# Designing a nanobody against thioredoxin domain-containing protein 17

The target is thioredoxin domain-containing protein 17 from Parasitengona: MNEITVNSCSELNETLQQKKNEFRKIFILFTGSKDSEGNSWCPDCVKAEPVVKKTITKYSDQPSSLFVTAFVGARDVWKSAENAFRTSKDYRVRCVPTILKYGTSLRLEENQCADESLLEMLLEEE

The starting binder is a nanobody, numbered sequentially along its chain: DVQLQASGGGSVQAGGSLRLSCVASQNLSIDTYLGWYRQVPGSQRERVALIRGGKALYAGSVEGRFTISRDNAKNSIYLQMNNLKPEDSAVYYCRARDSNIYWGQGTQVTVSS

Every structure and outcome here is a computed prediction, not a measurement.

## The CDR1 and CDR2 face

Trial 1. Do Tyr33Phe in the binder's CDR1 and Arg52Lys and Leu57Gly in its CDR2 improve recognition of the target? The starting design has no reliable placement, so its contacts are unknown.

Prediction: No, recognition worsens, and the starting design remains the incumbent, or best so far. The variant cannot be placed either, so no contacts explain the result.

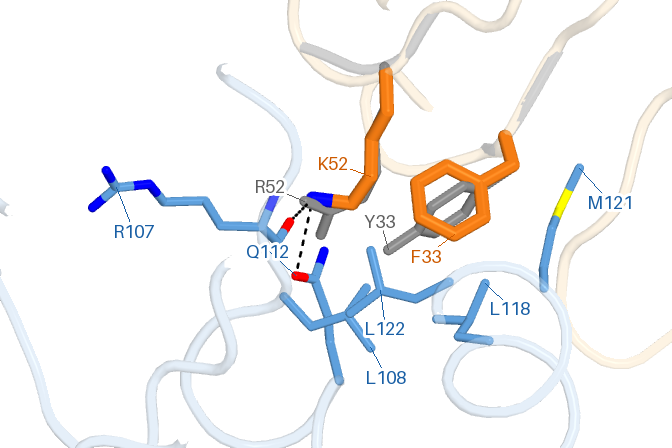
Tyr33Phe and Arg52Lys, with the old binder overlaid on the new pose, show old side chains in gray, new ones in orange and target residues, including Leu108, Leu118 and Met121, in blue. Each close-up shows one of several predicted models, with close polar atoms joined by dashes; only those that persist from model to model count as bonds in the text.

Trial 2. Are Leu50Glu, Arg52Gly and Tyr58Ile, at CDR2 positions with no known partners, likely to hurt the interaction?

Prediction: Yes, they likely hurt it. The binder's position stays uncertain, and so does the cause.

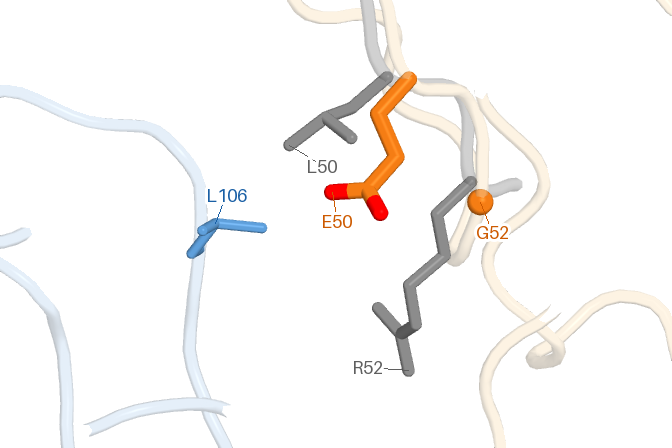
Leu50Glu and Arg52Gly near target Leu106, with the old binder overlaid on the new pose.

Trial 3. Could Arg52Tyr alone boost predicted binding? This CDR2 arginine has no established contacts.

Prediction: No, it likely reduces binding. An aromatic ring replaces a positive charge, but there is no dependable structure to show why that matters.

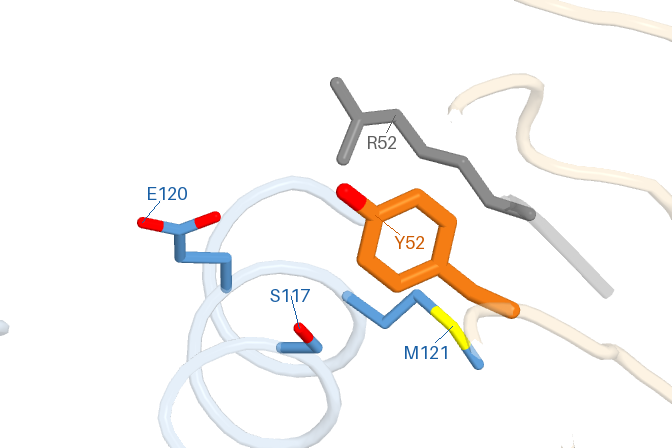
Arg52Tyr beside target Ser117, Glu120 and Met121.

Trial 4. Are Tyr33Phe, Leu57Ile and the CDR3 change Arg95Met bad news for modelled binding? What the old residues touch is unknown.

Prediction: No, they are very good news, and this variant becomes the incumbent. The binder now takes a definite position. Its Ile57 nestles against target Leu106, Leu108, Met121 and Leu122, its Phe33 rests on target Met121 and Glu125, and its Met95 makes no lasting contact. Covering that hydrophobic patch plausibly helps, though this trial cannot divide the credit.

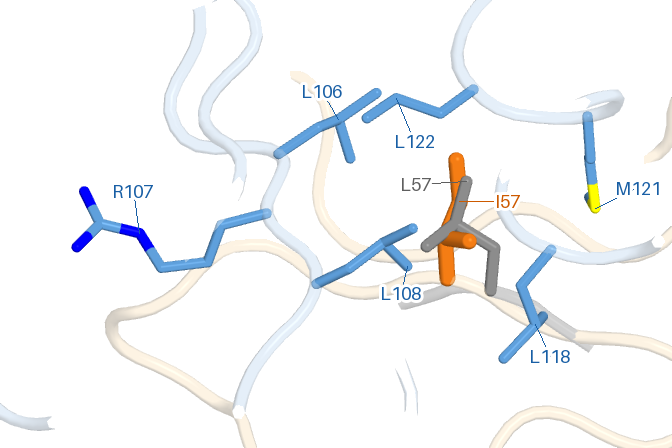
Leu57Ile among target Leu106, Leu108, Met121 and Leu122.

Trial 5. Do Phe33Leu, Leu50Trp and Ala59Ser confer improved recognition? Binder Phe33 touches target Met121 and Glu125, while in CDR2 Leu50 meets target Glu125 and Ala59 meets target Ser105.

Prediction: No, recognition worsens sharply, and the placement becomes unreliable. Tryptophan may be too bulky, or leucine a poor substitute for the ring, but the changes are not separated.

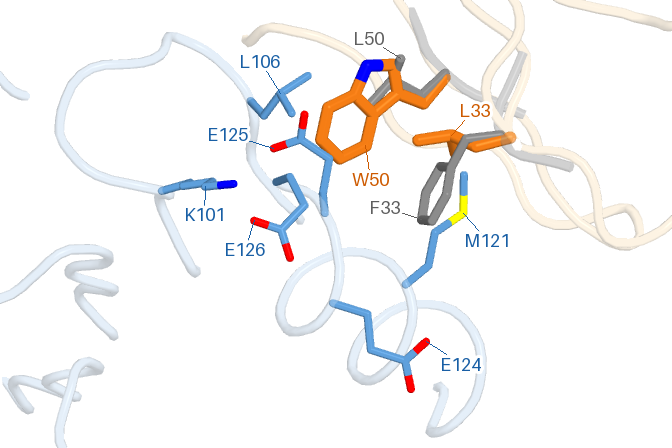
Leu50Trp and Phe33Leu, overlaid on the incumbent's pose, near target Leu106, Met121 and Glu125.

Trial 6. Are Phe33Arg, Leu50Ala and Lys55Tyr likely to hurt the interaction? Binder Phe33 and Leu50 both touch target Glu125, and Lys55 in CDR2 forms a salt bridge with target Asp115 while lying against Ser117 and Leu118.

Prediction: Yes, they likely hurt it badly, leaving no trustworthy pose. Losing the salt bridge and shrinking Leu50 are both possible causes.

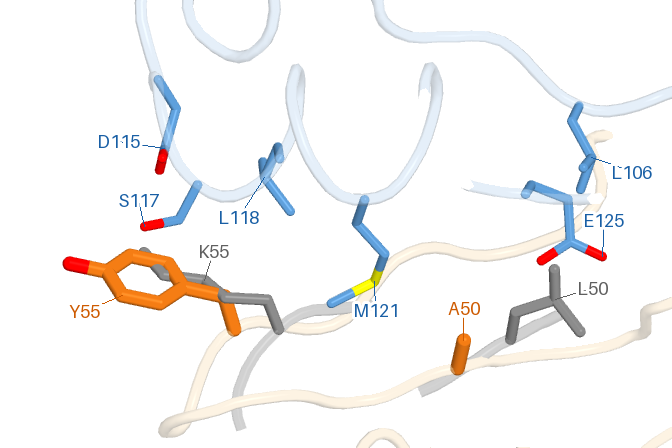
Lys55Tyr and Leu50Ala with target Asp115, Ser117, Leu118 and Glu125.

## Position 57 and the hydrophobic patch

Trial 7. Could Ile57Leu boost predicted binding? Binder Ile57 sits against target Leu106, Leu108, Met121 and Leu122.

Prediction: No, it likely reduces binding greatly, and the binder no longer settles in place. This isolates Leu57Ile as an important part of trial 4. The two residues are isomers, so shape probably matters: isoleucine branches at the beta carbon, leucine one carbon farther out.

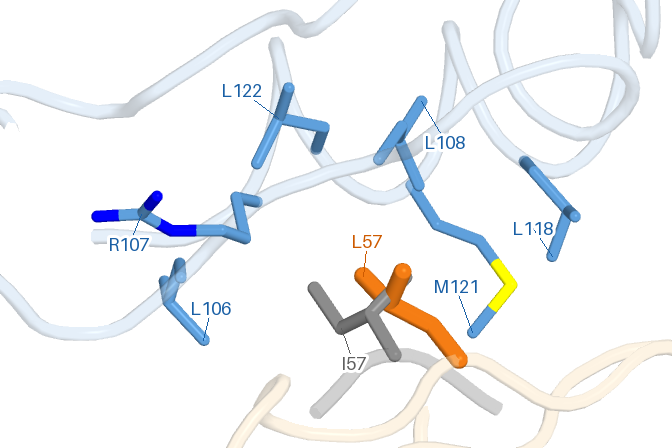
Ile57Leu facing target Leu106, Leu108, Met121 and Leu122.

Trial 8. Is Ile57Val, at the same hydrophobic patch, bad news for modelled binding?

Prediction: Yes, it is very bad news, and no contacts can be trusted. Valine keeps the beta branch but is one carbon smaller, which suggests that the patch needs isoleucine's reach as well.

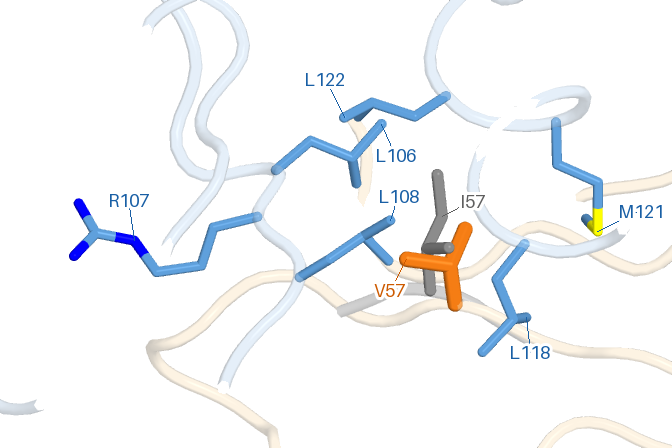
Ile57Val with target Leu106, Leu108, Met121 and Leu122.

## Around target Met121 and Glu124

Trial 9. Does Phe33Tyr improve recognition? The binder's phenyl ring lies on target Met121 and Glu125.

Prediction: No, recognition becomes far worse and the pose uncertain, so Tyr33Phe also matters in trial 4. Tyrosine adds only a hydroxyl, which the rigid ring may hold where it crowds the target or loses contact with water.

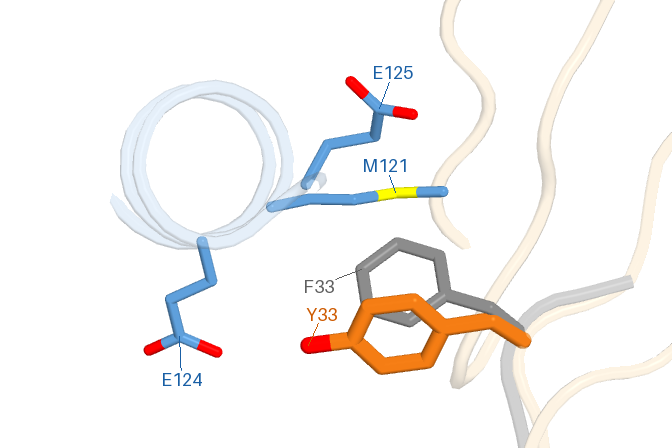
Phe33Tyr, overlaid on the incumbent's pose, beside target Met121, Glu124 and Glu125.

Trial 10. Is Arg52Ser likely to hurt the interaction? Binder Arg52 leans on target Met121 and forms a salt bridge with target Glu124.

Prediction: Yes, it likely hurts severely, and no credible placement remains. Serine is short and uncharged, so it probably supplies neither the packing nor the charge pairing.

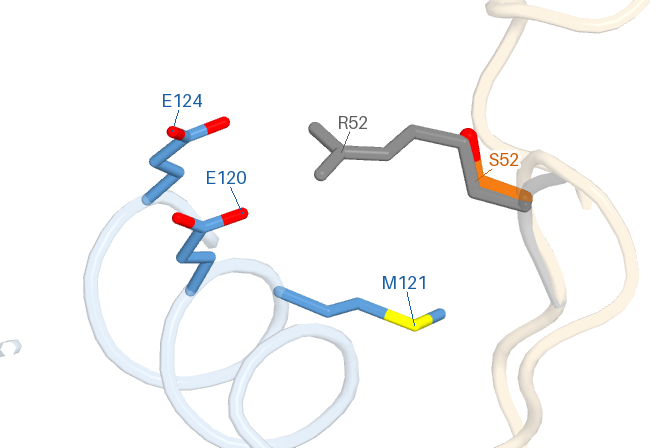
Arg52Ser, overlaid on the incumbent's pose, near target Glu120, Met121 and Glu124.

Trial 11. Could Phe33Arg alone, replacing the ring that touches target Met121 and Glu125, boost predicted binding?

Prediction: Yes, it likely boosts binding, and it joins the incumbent. Binder Arg33 trades those contacts for a salt bridge with target Glu124. A flexible, positive side chain seems to suit this acidic stretch. The loss in trial 6 therefore probably stems from the other changes or from the combination.

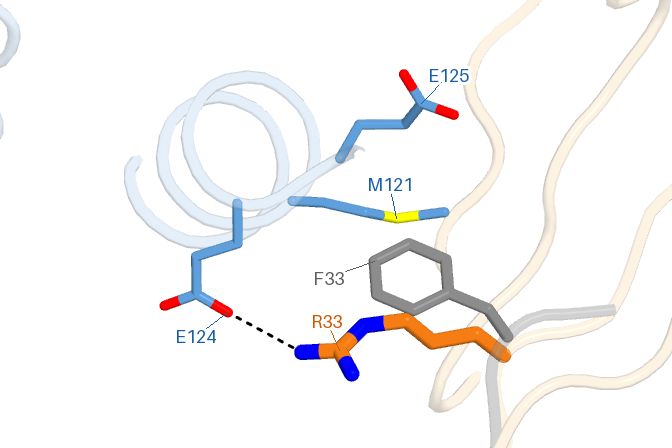
Phe33Arg beside target Met121, Glu124 and Glu125.

Trial 12. Is Ile57Thr bad news for modelled binding? Binder Ile57 still touches target Leu106, Leu108, Met121 and Leu122.

Prediction: Yes, it is very bad news, and the binder loses its defined position. Threonine is as short as valine and brings a hydroxyl to a nonpolar surface, probably a poor match on both counts.

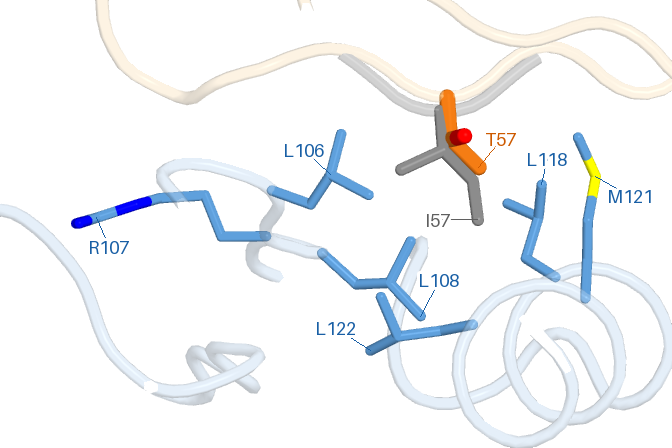
Ile57Thr, overlaid on the incumbent's pose, among target Leu106, Leu108, Met121 and Leu122.

## Along target Ser105 to Leu108

Trial 13. Does Tyr58Phe confer improved recognition? This CDR2 residue shares a backbone-to-backbone hydrogen bond with target Arg107.

Prediction: Yes, recognition improves, and the change is carried forward. Phe58 keeps that bond, and the binder's framework Arg47 gains a backbone hydrogen bond to target Ser105. Removing the hydroxyl may subtly alter how the binder sits, since the contacts at position 58 do not explain the gain.

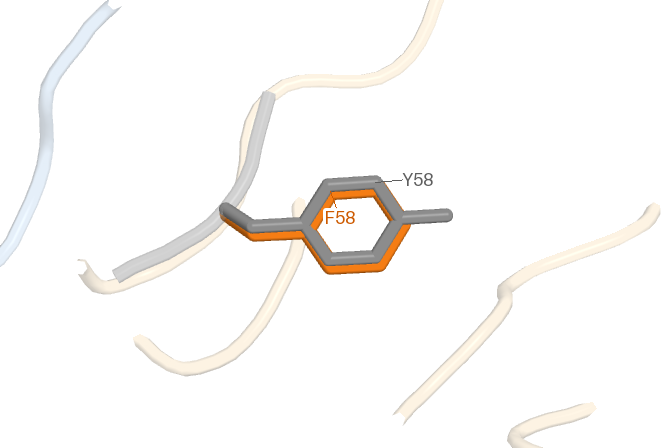
Tyr58Phe, with no target residue close enough to be drawn.

Trial 14. Is Ala59Asn likely to hurt the interaction? Binder Ala59 rests against target Ser105.

Prediction: Yes, it likely hurts it. Asn59 still touches Ser105, but binder Arg47 loses its hydrogen bond to that residue, its contact with target Thr104 and its proximity to the like-charged target Lys101. The larger side chain may disturb the fit along this loop.

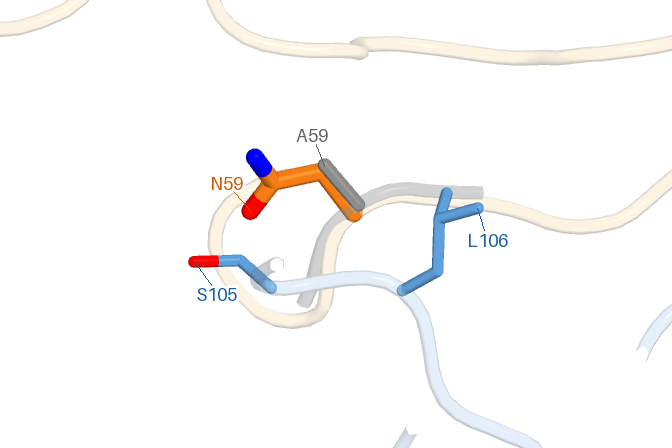
Ala59Asn next to target Ser105 and Leu106.

Trial 15. Could Arg33Tyr, Ile57Leu and Met95Arg boost predicted binding? In the incumbent, Arg33 now only grazes target Glu124, Ile57 covers the hydrophobic patch, and Met95 has no consistent partner.

Prediction: No, they likely reduce binding greatly, and the pose is unresolved. This variant is the starting design plus Tyr58Phe, so that change does not suffice alone. The loss agrees with trials 7 and 9.

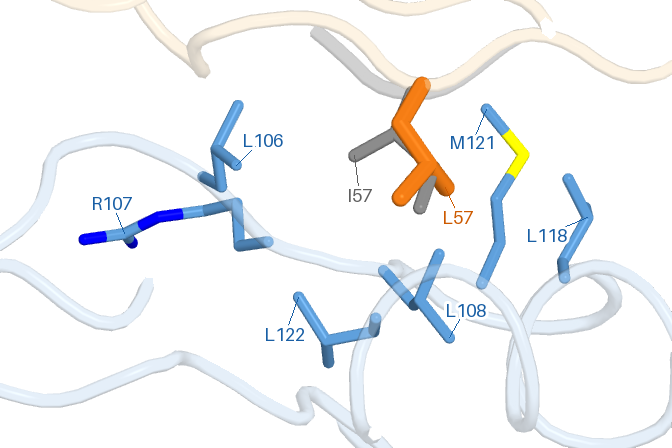
Ile57Leu amid target Leu106, Leu108, Met121 and Leu122.

Trial 16. Is Ile57Gln, which replaces the isoleucine on the target's hydrophobic patch, bad news for modelled binding?

Prediction: Yes, it is very bad news, with no convincing placement. Glutamine has length, but its polar amide and lack of a beta branch probably suit the patch poorly.

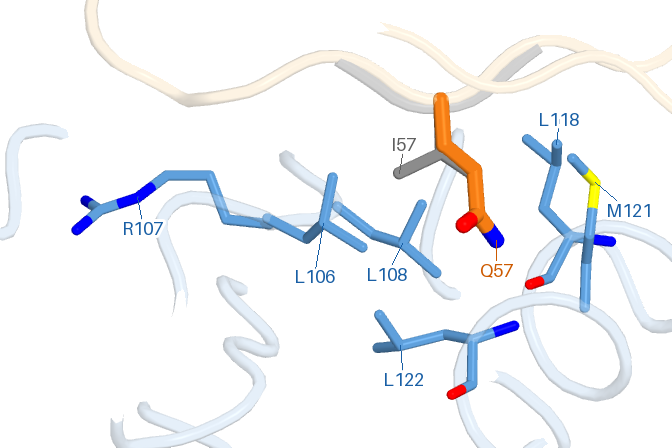
Ile57Gln, overlaid on the incumbent's pose, facing target Leu106, Leu108, Met121 and Leu122.

Trial 17. Do Arg33Ala, Ile57Thr and Phe58His improve recognition? Binder Arg33 brushes target Glu124, Ile57 lies on the patch, and Phe58 bonds through its backbone to target Arg107.

Prediction: No, recognition worsens steeply, and contacts cannot be assigned. Given trial 12, Ile57Thr could account for this, though the other changes may contribute.

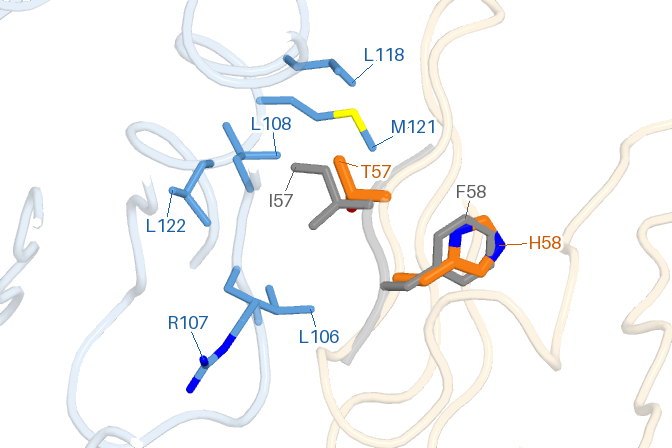
Ile57Thr and Phe58His, overlaid on the incumbent's pose, near target Leu106, Arg107, Leu108 and Met121.

## The acidic edges of the site

Trial 18. Are Arg33Phe, Met95Arg and Arg97Lys likely to hurt the interaction? Binder Arg33 just reaches target Glu124, and in CDR3 Met95 has no regular contact while Arg97 lies against target Glu126.

Prediction: No, they should actually help, and all three enter the incumbent. Phe33 lies across target Met121, Glu124 and Glu125, while Arg95 and Lys97 only skim target Glu126. Broader ring contact and extra positive charge in CDR3, near the acidic tail, may both contribute. No change is isolated, so this does not overturn trial 11.

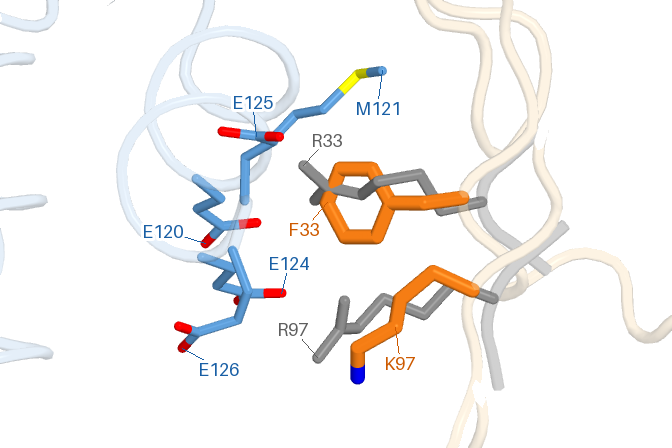
Arg33Phe and Arg97Lys with target Met121, Glu124, Glu125 and Glu126.

Trial 19. Could Lys55Leu, Phe58Tyr and Ala59Leu boost predicted binding? Binder Lys55 pairs with target Asp115, Phe58 bonds to the backbone of target Arg107, and Ala59 touches target Ser105.

Prediction: No, they likely reduce binding greatly, leaving the placement in doubt. The changes remove a salt bridge, undo trial 13 and enlarge position 59, any of which might be costly.

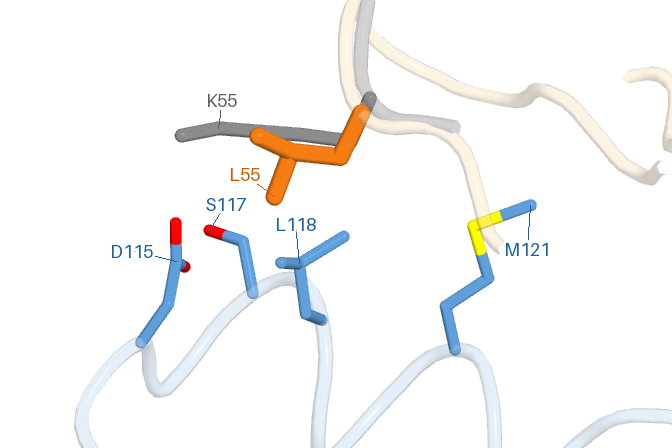
Lys55Leu, overlaid on the incumbent's pose, near target Asp115, Ser117 and Leu118.

## The whole interface

The best design comes from trial 18 and differs from the start by Tyr33Phe, Leu57Ile, Tyr58Phe and Arg97Lys. Its interface is confidently modelled, and its predicted binding is far better.

Its sequence is: DVQLQASGGGSVQAGGSLRLSCVASQNLSIDTFLGWYRQVPGSQRERVALIRGGKAIFAGSVEGRFTISRDNAKNSIYLQMNNLKPEDSAVYYCRAKDSNIYWGQGTQVTVSS

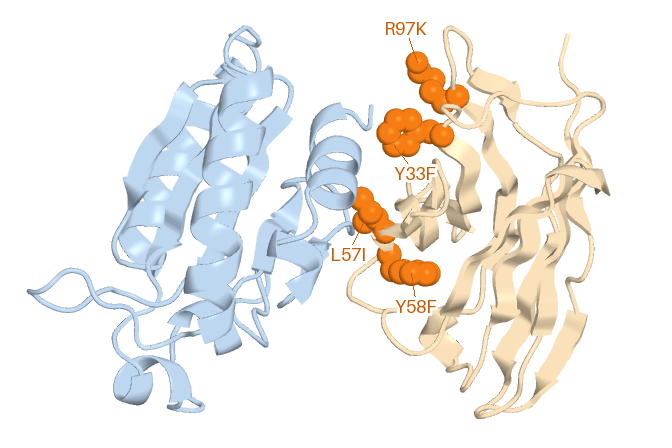
The final complex, with the target in pale blue, the binder in pale orange and side chains that differ from the start as orange spheres.

What does this target want from a binder? The predictions favor isoleucine at binder position 57, against target Leu106, Leu108, Met121 and Leu122. They also favor long, positive side chains on either side, with binder Arg52 pairing with target Glu124 and binder Lys55 with target Asp115, although Lys55 is never changed alone. Binder position 33 takes phenylalanine for packing or arginine for charge.

Backbone hydrogen bonds join binder Phe58 to target Arg107, and binder Gly60 to target Arg94 and Ser105, while binder Arg47 and Leu50 both meet target Leu106 and Glu125. Here the predictions favor phenylalanine over tyrosine at 58 and a small alanine at 59.

They argue against tyrosine at binder position 33, giving up Arg52, enlarging Ala59, and replacing Ile57 with a polar residue or even with its close relatives leucine and valine.